Researcher: Which surface of the target, a RidA family protein, does this nanobody cover?

The target sequence: MSQGVRSGPWLFTSGQGPLDPATGEMPADFGAQARQALTNVEAVVAAAGGDRRSITRCTCYLADRTHFAEFNRVYREFFTDCSPLPARTTVVVRPVREGVLVEVDAVAALG

The starting nanobody: QVQLVESGGGLVQPGGSLRLSCAASGFTLSDYNMYWVRQPPGKGLEWVSGINPTGGVTIYADSVEGRFTIIRDNDKKMVYLQMTSLKTEDTAVYYCAKGGKGVGSGGIDYEGQGTQVTVSS

Modeller: It covers the alanine-rich end of a helix, the loop after it and a neighbouring strand. All structures and binding outcomes here are computed predictions, not measurements.

Numbering the nanobody sequentially, its N33 and Y35 meet target A46 on the helix, and its V57 and I59 lie between helix and strand. Binder D62 forms a backbone hydrogen bond with target R6, as binder G106 and G107 do with target G50 and G49.

Researcher: Do the binder replacements Y35->I and G104->Y favour binding or disfavour it?

Modeller: They strongly disfavour it in the prediction. Y35, at the edge of CDR1, hydrogen-bonds to the backbone of target A46, while G104 in CDR3 only grazes the target. The variant has no reliable pose. Isoleucine cannot make that bond, but the bulk at 104 may also matter.

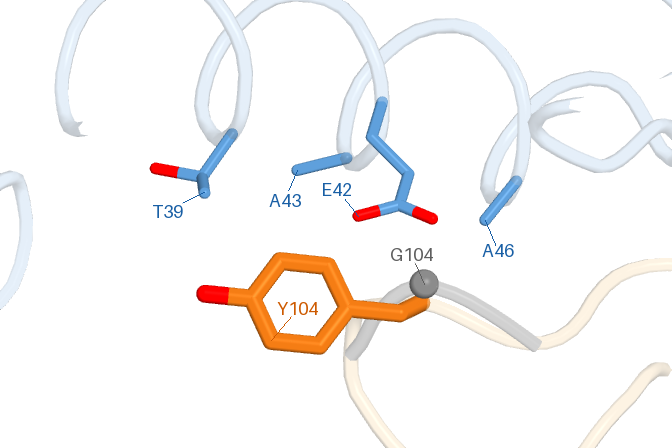
G104->Y near target E42, A43 and A46, with the old side chain gray, the new one orange and target residues blue. Each close-up shows one of several predicted models, with close polar atoms joined by dashes; the description keeps to bonds found in a majority of the models.

Researcher: Is the variant with V57->I and G100->K a stronger binder or a weaker one?

Modeller: A stronger one, as modelled. In CDR2, V57 rests against target Q3, V44 and A47, and isoleucine's extra carbon also reaches A43. Position 100 makes no lasting contact either way, so fuller packing at 57 is a plausible but unisolated cause. Both replacements carry forward into the reference, the best design so far, on which each round builds.

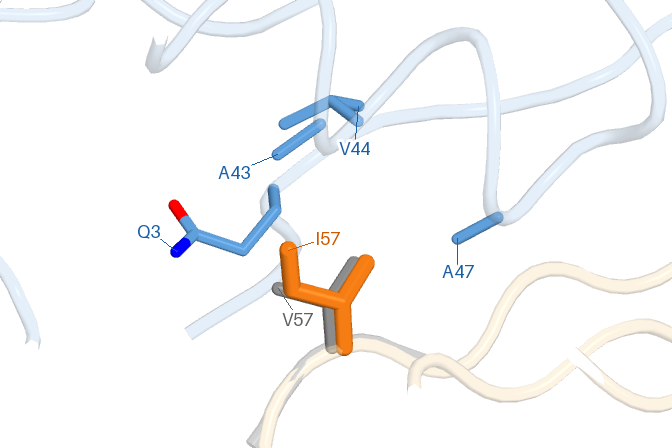
V57->I beside target Q3, A43, V44 and A47.

Researcher: Is binding better after I57->M and I59->L, or not?

Modeller: No, it is predicted to be worse. M57 keeps the same partners. Just past CDR2, I59 covers target G4, A47 and A48, and leucine adds Q3 and V44. Binder W47 even gains a hydrogen bond to target A48, so the contacts don't explain the loss.

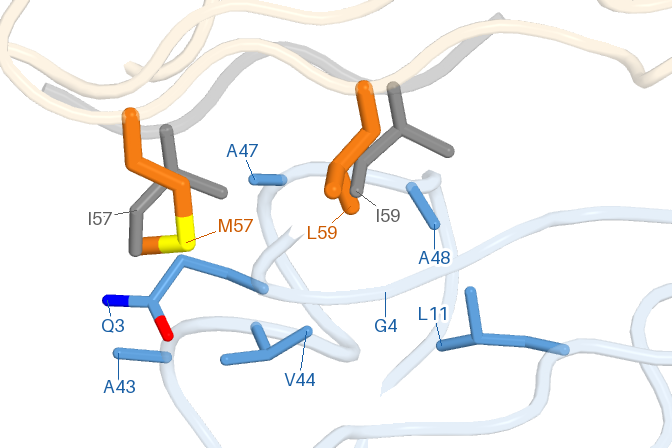
I57->M and I59->L among target Q3, G4, V44, A47 and A48.

Researcher: Do N33->P and G104->T help or hinder?

Modeller: They hinder predicted binding greatly. N33, in CDR1, leans on target A46, whereas proline holds no steady contact. Threonine at 104 brushes only target D51, where glycine skims several residues. Both restrict the backbone, which may distort their loops.

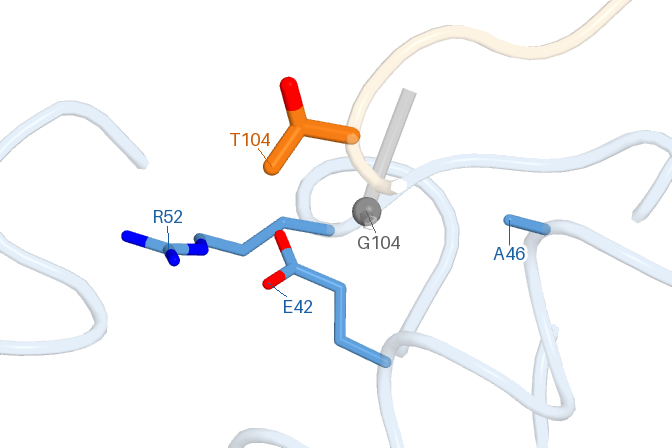
G104->T with target E42, A46 and R52.

Researcher: Stronger or weaker with Y35->F and I59->R?

Modeller: Far weaker, by prediction, with no dependable pose. Phenylalanine lacks the hydroxyl that bonds to target A46, and arginine brings a charge to the nonpolar patch at target G4, A47 and A48. Either could be responsible.

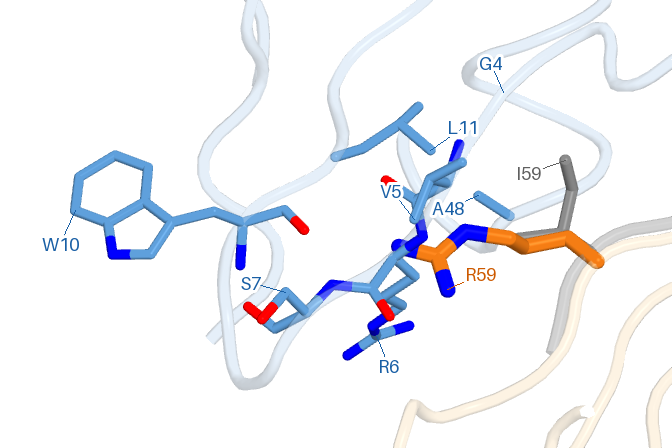
I59->R, laid onto the reference pose, near target G4, R6, L11 and A48.

Researcher: Does binding improve with N33->L and G107->Q?

Modeller: No, its computed strength is about unchanged, so the reference stays. Leucine keeps the contact with target A46 and adds A47, while glutamine in CDR3 gives up glycine's backbone bond with target G49. The effects may be small, or may cancel.

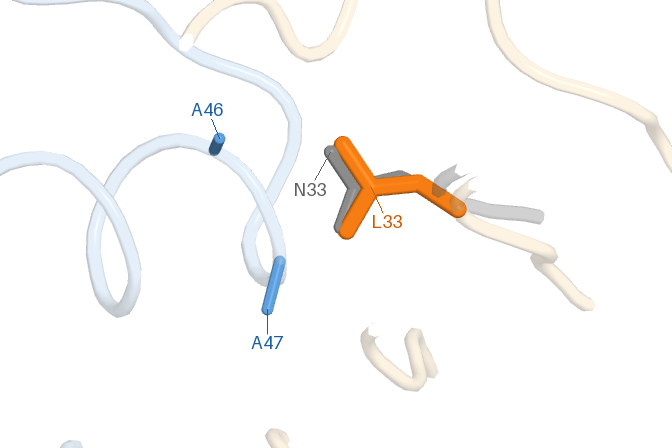
N33->L beside target A46 and A47.

Researcher: Are I57->D and I59->T favourable or unfavourable?

Modeller: Very unfavourable in the model, which cannot place the variant confidently. The two isoleucines cover target V44, A47 and A48 between them. Burying a carboxylate and a hydroxyl against those hydrocarbon side chains probably costs hydration with little return.

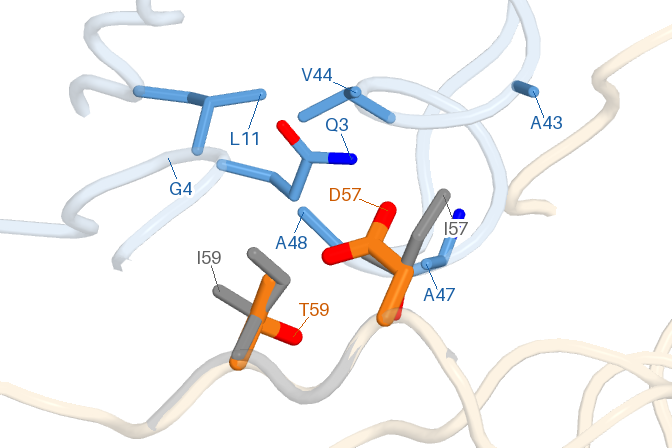
I57->D and I59->T, laid onto the reference pose, near target V44, A47 and A48.

Researcher: Do I59->V and G107->K make a stronger binder or a weaker one?

Modeller: Neither; it is expected to bind about equally, and the reference stands. Valine keeps isoleucine's partners and adds target V44, while lysine loses the backbone bond with target G49. Binder T58 gains a backbone bond with target Q3, but some packing goes, including binder N33 on target A46.

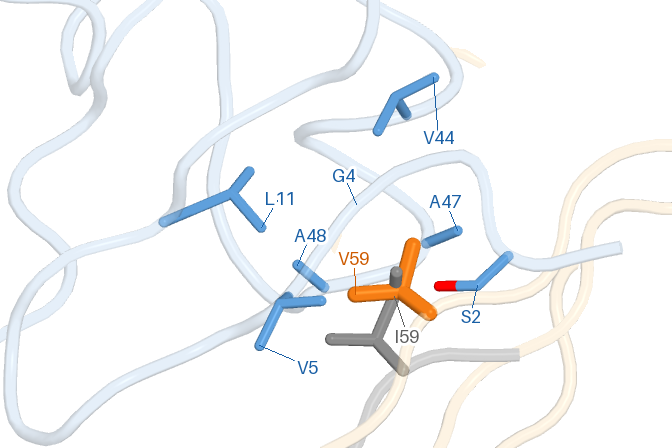
I59->V among target G4, V44, A47 and A48.

Researcher: Is binding better after N33->P and S105->G?

Modeller: No, it is predicted to be much worse. Packing on target A46 dwindles to a graze, and binder position 105 touches only lightly before and after. Both rounds with P33 fare badly, which casts suspicion on proline without isolating it.

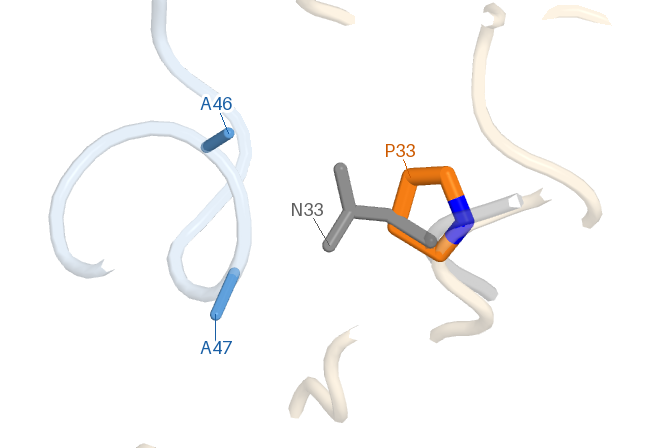
N33->P beside target A46 and A47.

Researcher: Do G104->T and G106->P, both in CDR3, favour binding or disfavour it?

Modeller: They disfavour it, as computed. Threonine now settles against target E42 and A43, and proline against D51. But proline has no backbone NH, the bonds from binder 106 and 107 to target G50 and G49 vanish, and binder N33 leaves target A46. The new packing apparently cannot compensate.

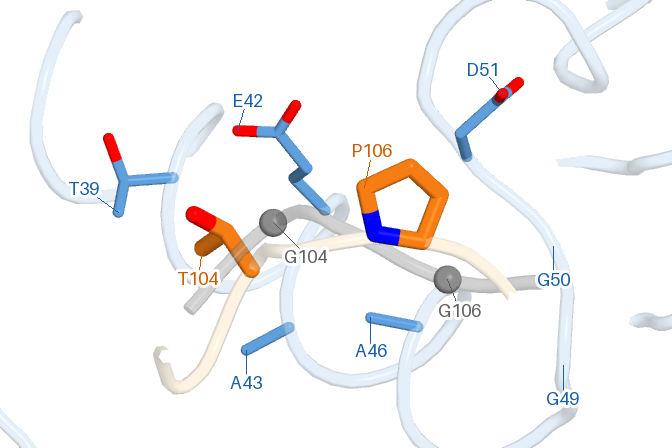
G104->T and G106->P with target E42, A43, G49, G50 and D51.

Researcher: Which describes I59->M with G104->A, stronger or weaker?

Modeller: Much weaker in the prediction. Methionine adds target L11 and alanine rests on target E42, yet binder N33 and Y35 lose their packing on target A46 and G49. Binder D62 trades its hydrogen bond to target S7 for one to G8. The nanobody may be seated less well.

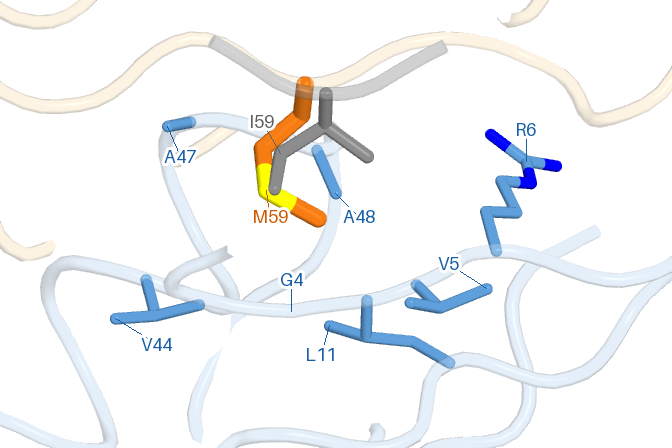
I59->M among target G4, L11, A47 and A48.

Researcher: Does binding improve after N33->M and Y35->T?

Modeller: No, modelled binding falls sharply. Methionine shifts from target A46 to A47 and G49, threonine keeps none of tyrosine's contacts, and binder W47 comes off target A48. Threonine has a hydroxyl but is probably too short to reach the helix backbone.

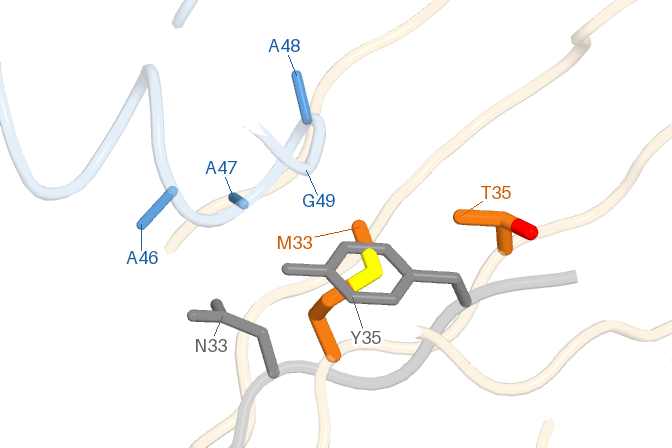
N33->M and Y35->T with target A46, A47, A48 and G49.

Researcher: Do N33->R and G106->S help or hinder?

Modeller: They are predicted to hinder considerably. Arginine stays on target A46 and adds a hydrogen bond to its backbone. Serine exchanges glycine's backbone bond with target G50 for bonds to D51. These contacts look richer and do not account for the drop.

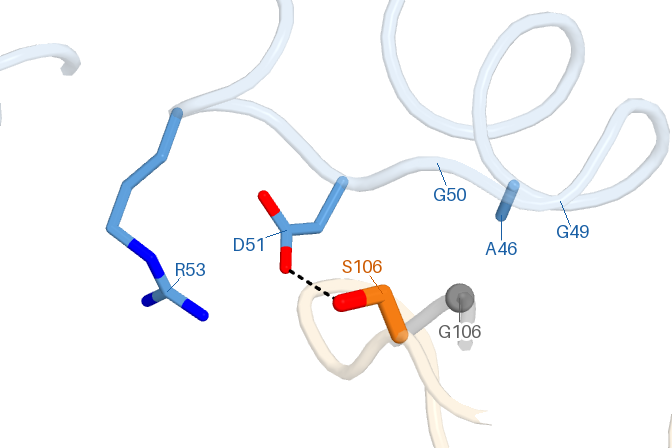
G106->S near target G49, G50 and D51.

Researcher: Stronger or weaker with I59->F and V103->I?

Modeller: Weaker, as modelled. Position 103 in CDR3 remains marginal. Phenylalanine adds target L11 and V44, but binder I57 loses target A43 and V44, and binder D62 loses its backbone bond with target R6. The ring may displace its neighbours.

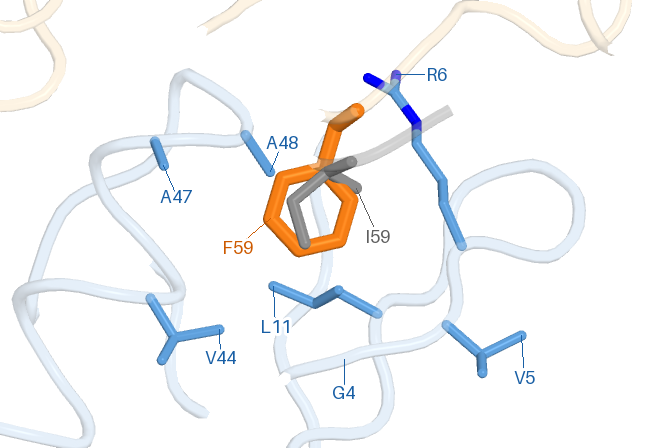
I59->F among target G4, R6, L11 and V44.

Researcher: Is binding better after N33->Y and I59->M?

Modeller: No, the prediction is far worse. Tyrosine spreads from target A46 onto A43 and A47, and methionine adds target Q3, L11 and V44. Meanwhile binder I57 loses target A47, and binder D62 loses target S7. Again, new contacts seem to come at the expense of existing ones.

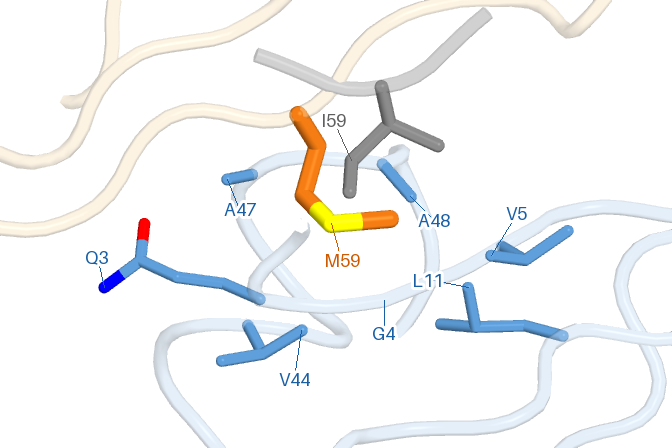
I59->M with target Q3, G4, L11 and V44.

Researcher: Do I57->K and S105->H favour binding or disfavour it?

Modeller: They heavily disfavour predicted binding, and no convincing pose emerges. S105 hardly meets the target, whereas I57 nestles against target A43, V44 and A47. As with aspartate, a charge at 57 is the likelier problem, though histidine may contribute.

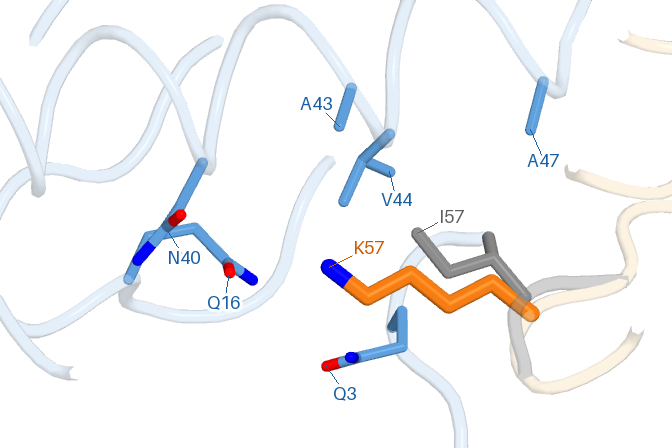
I57->K, laid onto the reference pose, near target Q3, A43, V44 and A47.

Researcher: Do N33->S and Y35->Q give a stronger binder or a weaker one?

Modeller: A far weaker one, by computation. Serine only skims target A46, and glutamine loses both tyrosine's bond to that residue and its packing on target G49. A polar group without the ring's reach seems insufficient.

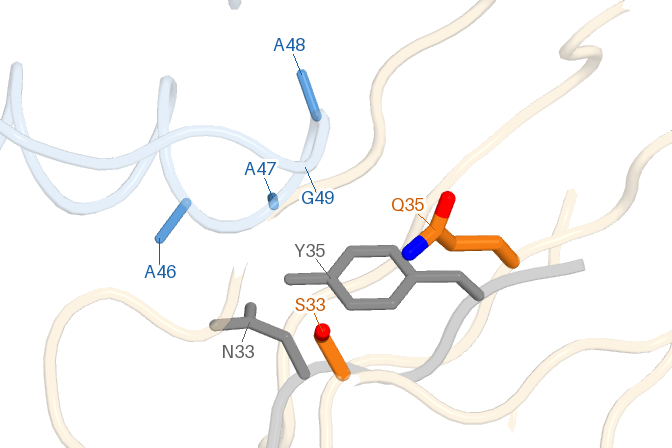
N33->S and Y35->Q with target A46, A47, A48 and G49.

Researcher: Is binding better after N33->I and V103->T, or not?

Modeller: Better, yes, in the prediction, and both replacements enter the reference. Isoleucine sits on target A46 as asparagine does, perhaps suiting its methyl group better, while position 103 remains peripheral. Binder T58 gains a hydrogen bond to target Q3, and binder I59 adds target Q3 and V44, although binder G107 loses its bond with target G49. Neither replacement can take sole credit.

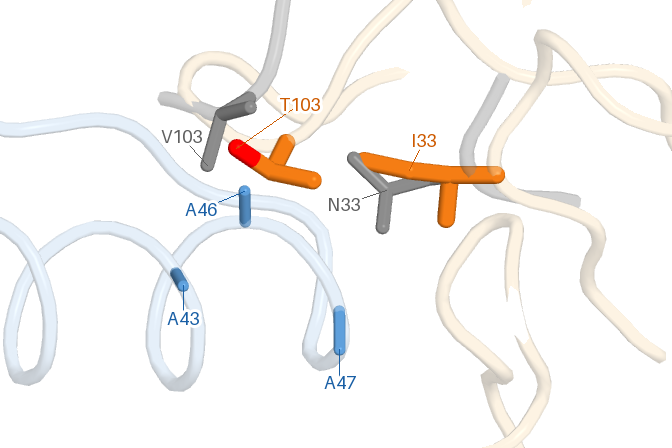
N33->I and V103->T near target A43, A46 and A47.

Researcher: Do Y35->M and S105->K help or hinder?

Modeller: They hinder modelled binding. Methionine loses the hydrogen bond to target A46 and scarcely reaches G49, while lysine, like serine, stays at the fringe. Binder I33 gains target A47, but binder G56 and T58 lose their bonds to target Q3.

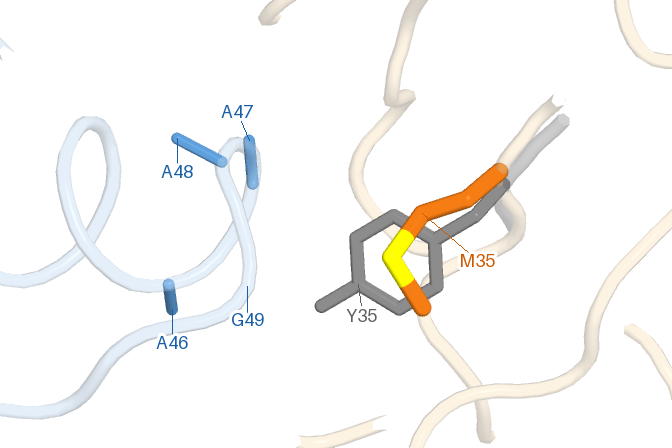
Y35->M beside target A46, A47, A48 and G49.

Researcher: Which design is best overall?

Modeller: The one carrying N33->I, V57->I, G100->K and V103->T. It is predicted to bind far better than the start, with a confidently modelled interface.

Its sequence: QVQLVESGGGLVQPGGSLRLSCAASGFTLSDYIMYWVRQPPGKGLEWVSGINPTGGITIYADSVEGRFTIIRDNDKKMVYLQMTSLKTEDTAVYYCAKGKKGTGSGGIDYEGQGTQVTVSS

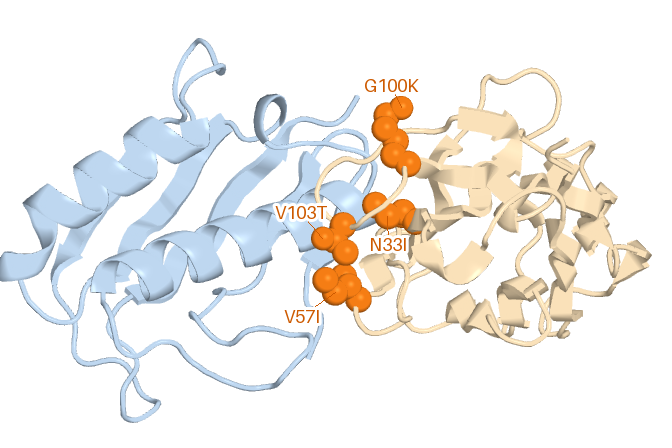
The final complex, with the target pale blue, the binder pale orange and side chains that differ from the start as orange spheres.

Researcher: What does this target want from a binder?

Modeller: The replacements come in pairs, so preferences at single positions are inferences. The predictions favour compact, branched hydrophobic side chains on the binder: isoleucine at 33 against target A46, and at 57 and 59 across target Q3, G4 and the helix. Leucine at 33 and valine at 59 appear tolerable. They also favour tyrosine at 35, bonded to the backbone of target A46.

Around that core, binder W47 lies on target R6 and A48. Hydrogen bonds link binder G56 and T58 to target Q3, binder Y60 and D62 to target R6, and binder G106 to target G50.

The predictions favour keeping binder G104 and G106, while 107 is more forgiving. They argue against replacing Y35, against proline at 33, and against charged, long or bulky side chains at 33, 57 and 59, even when those touch more of the target.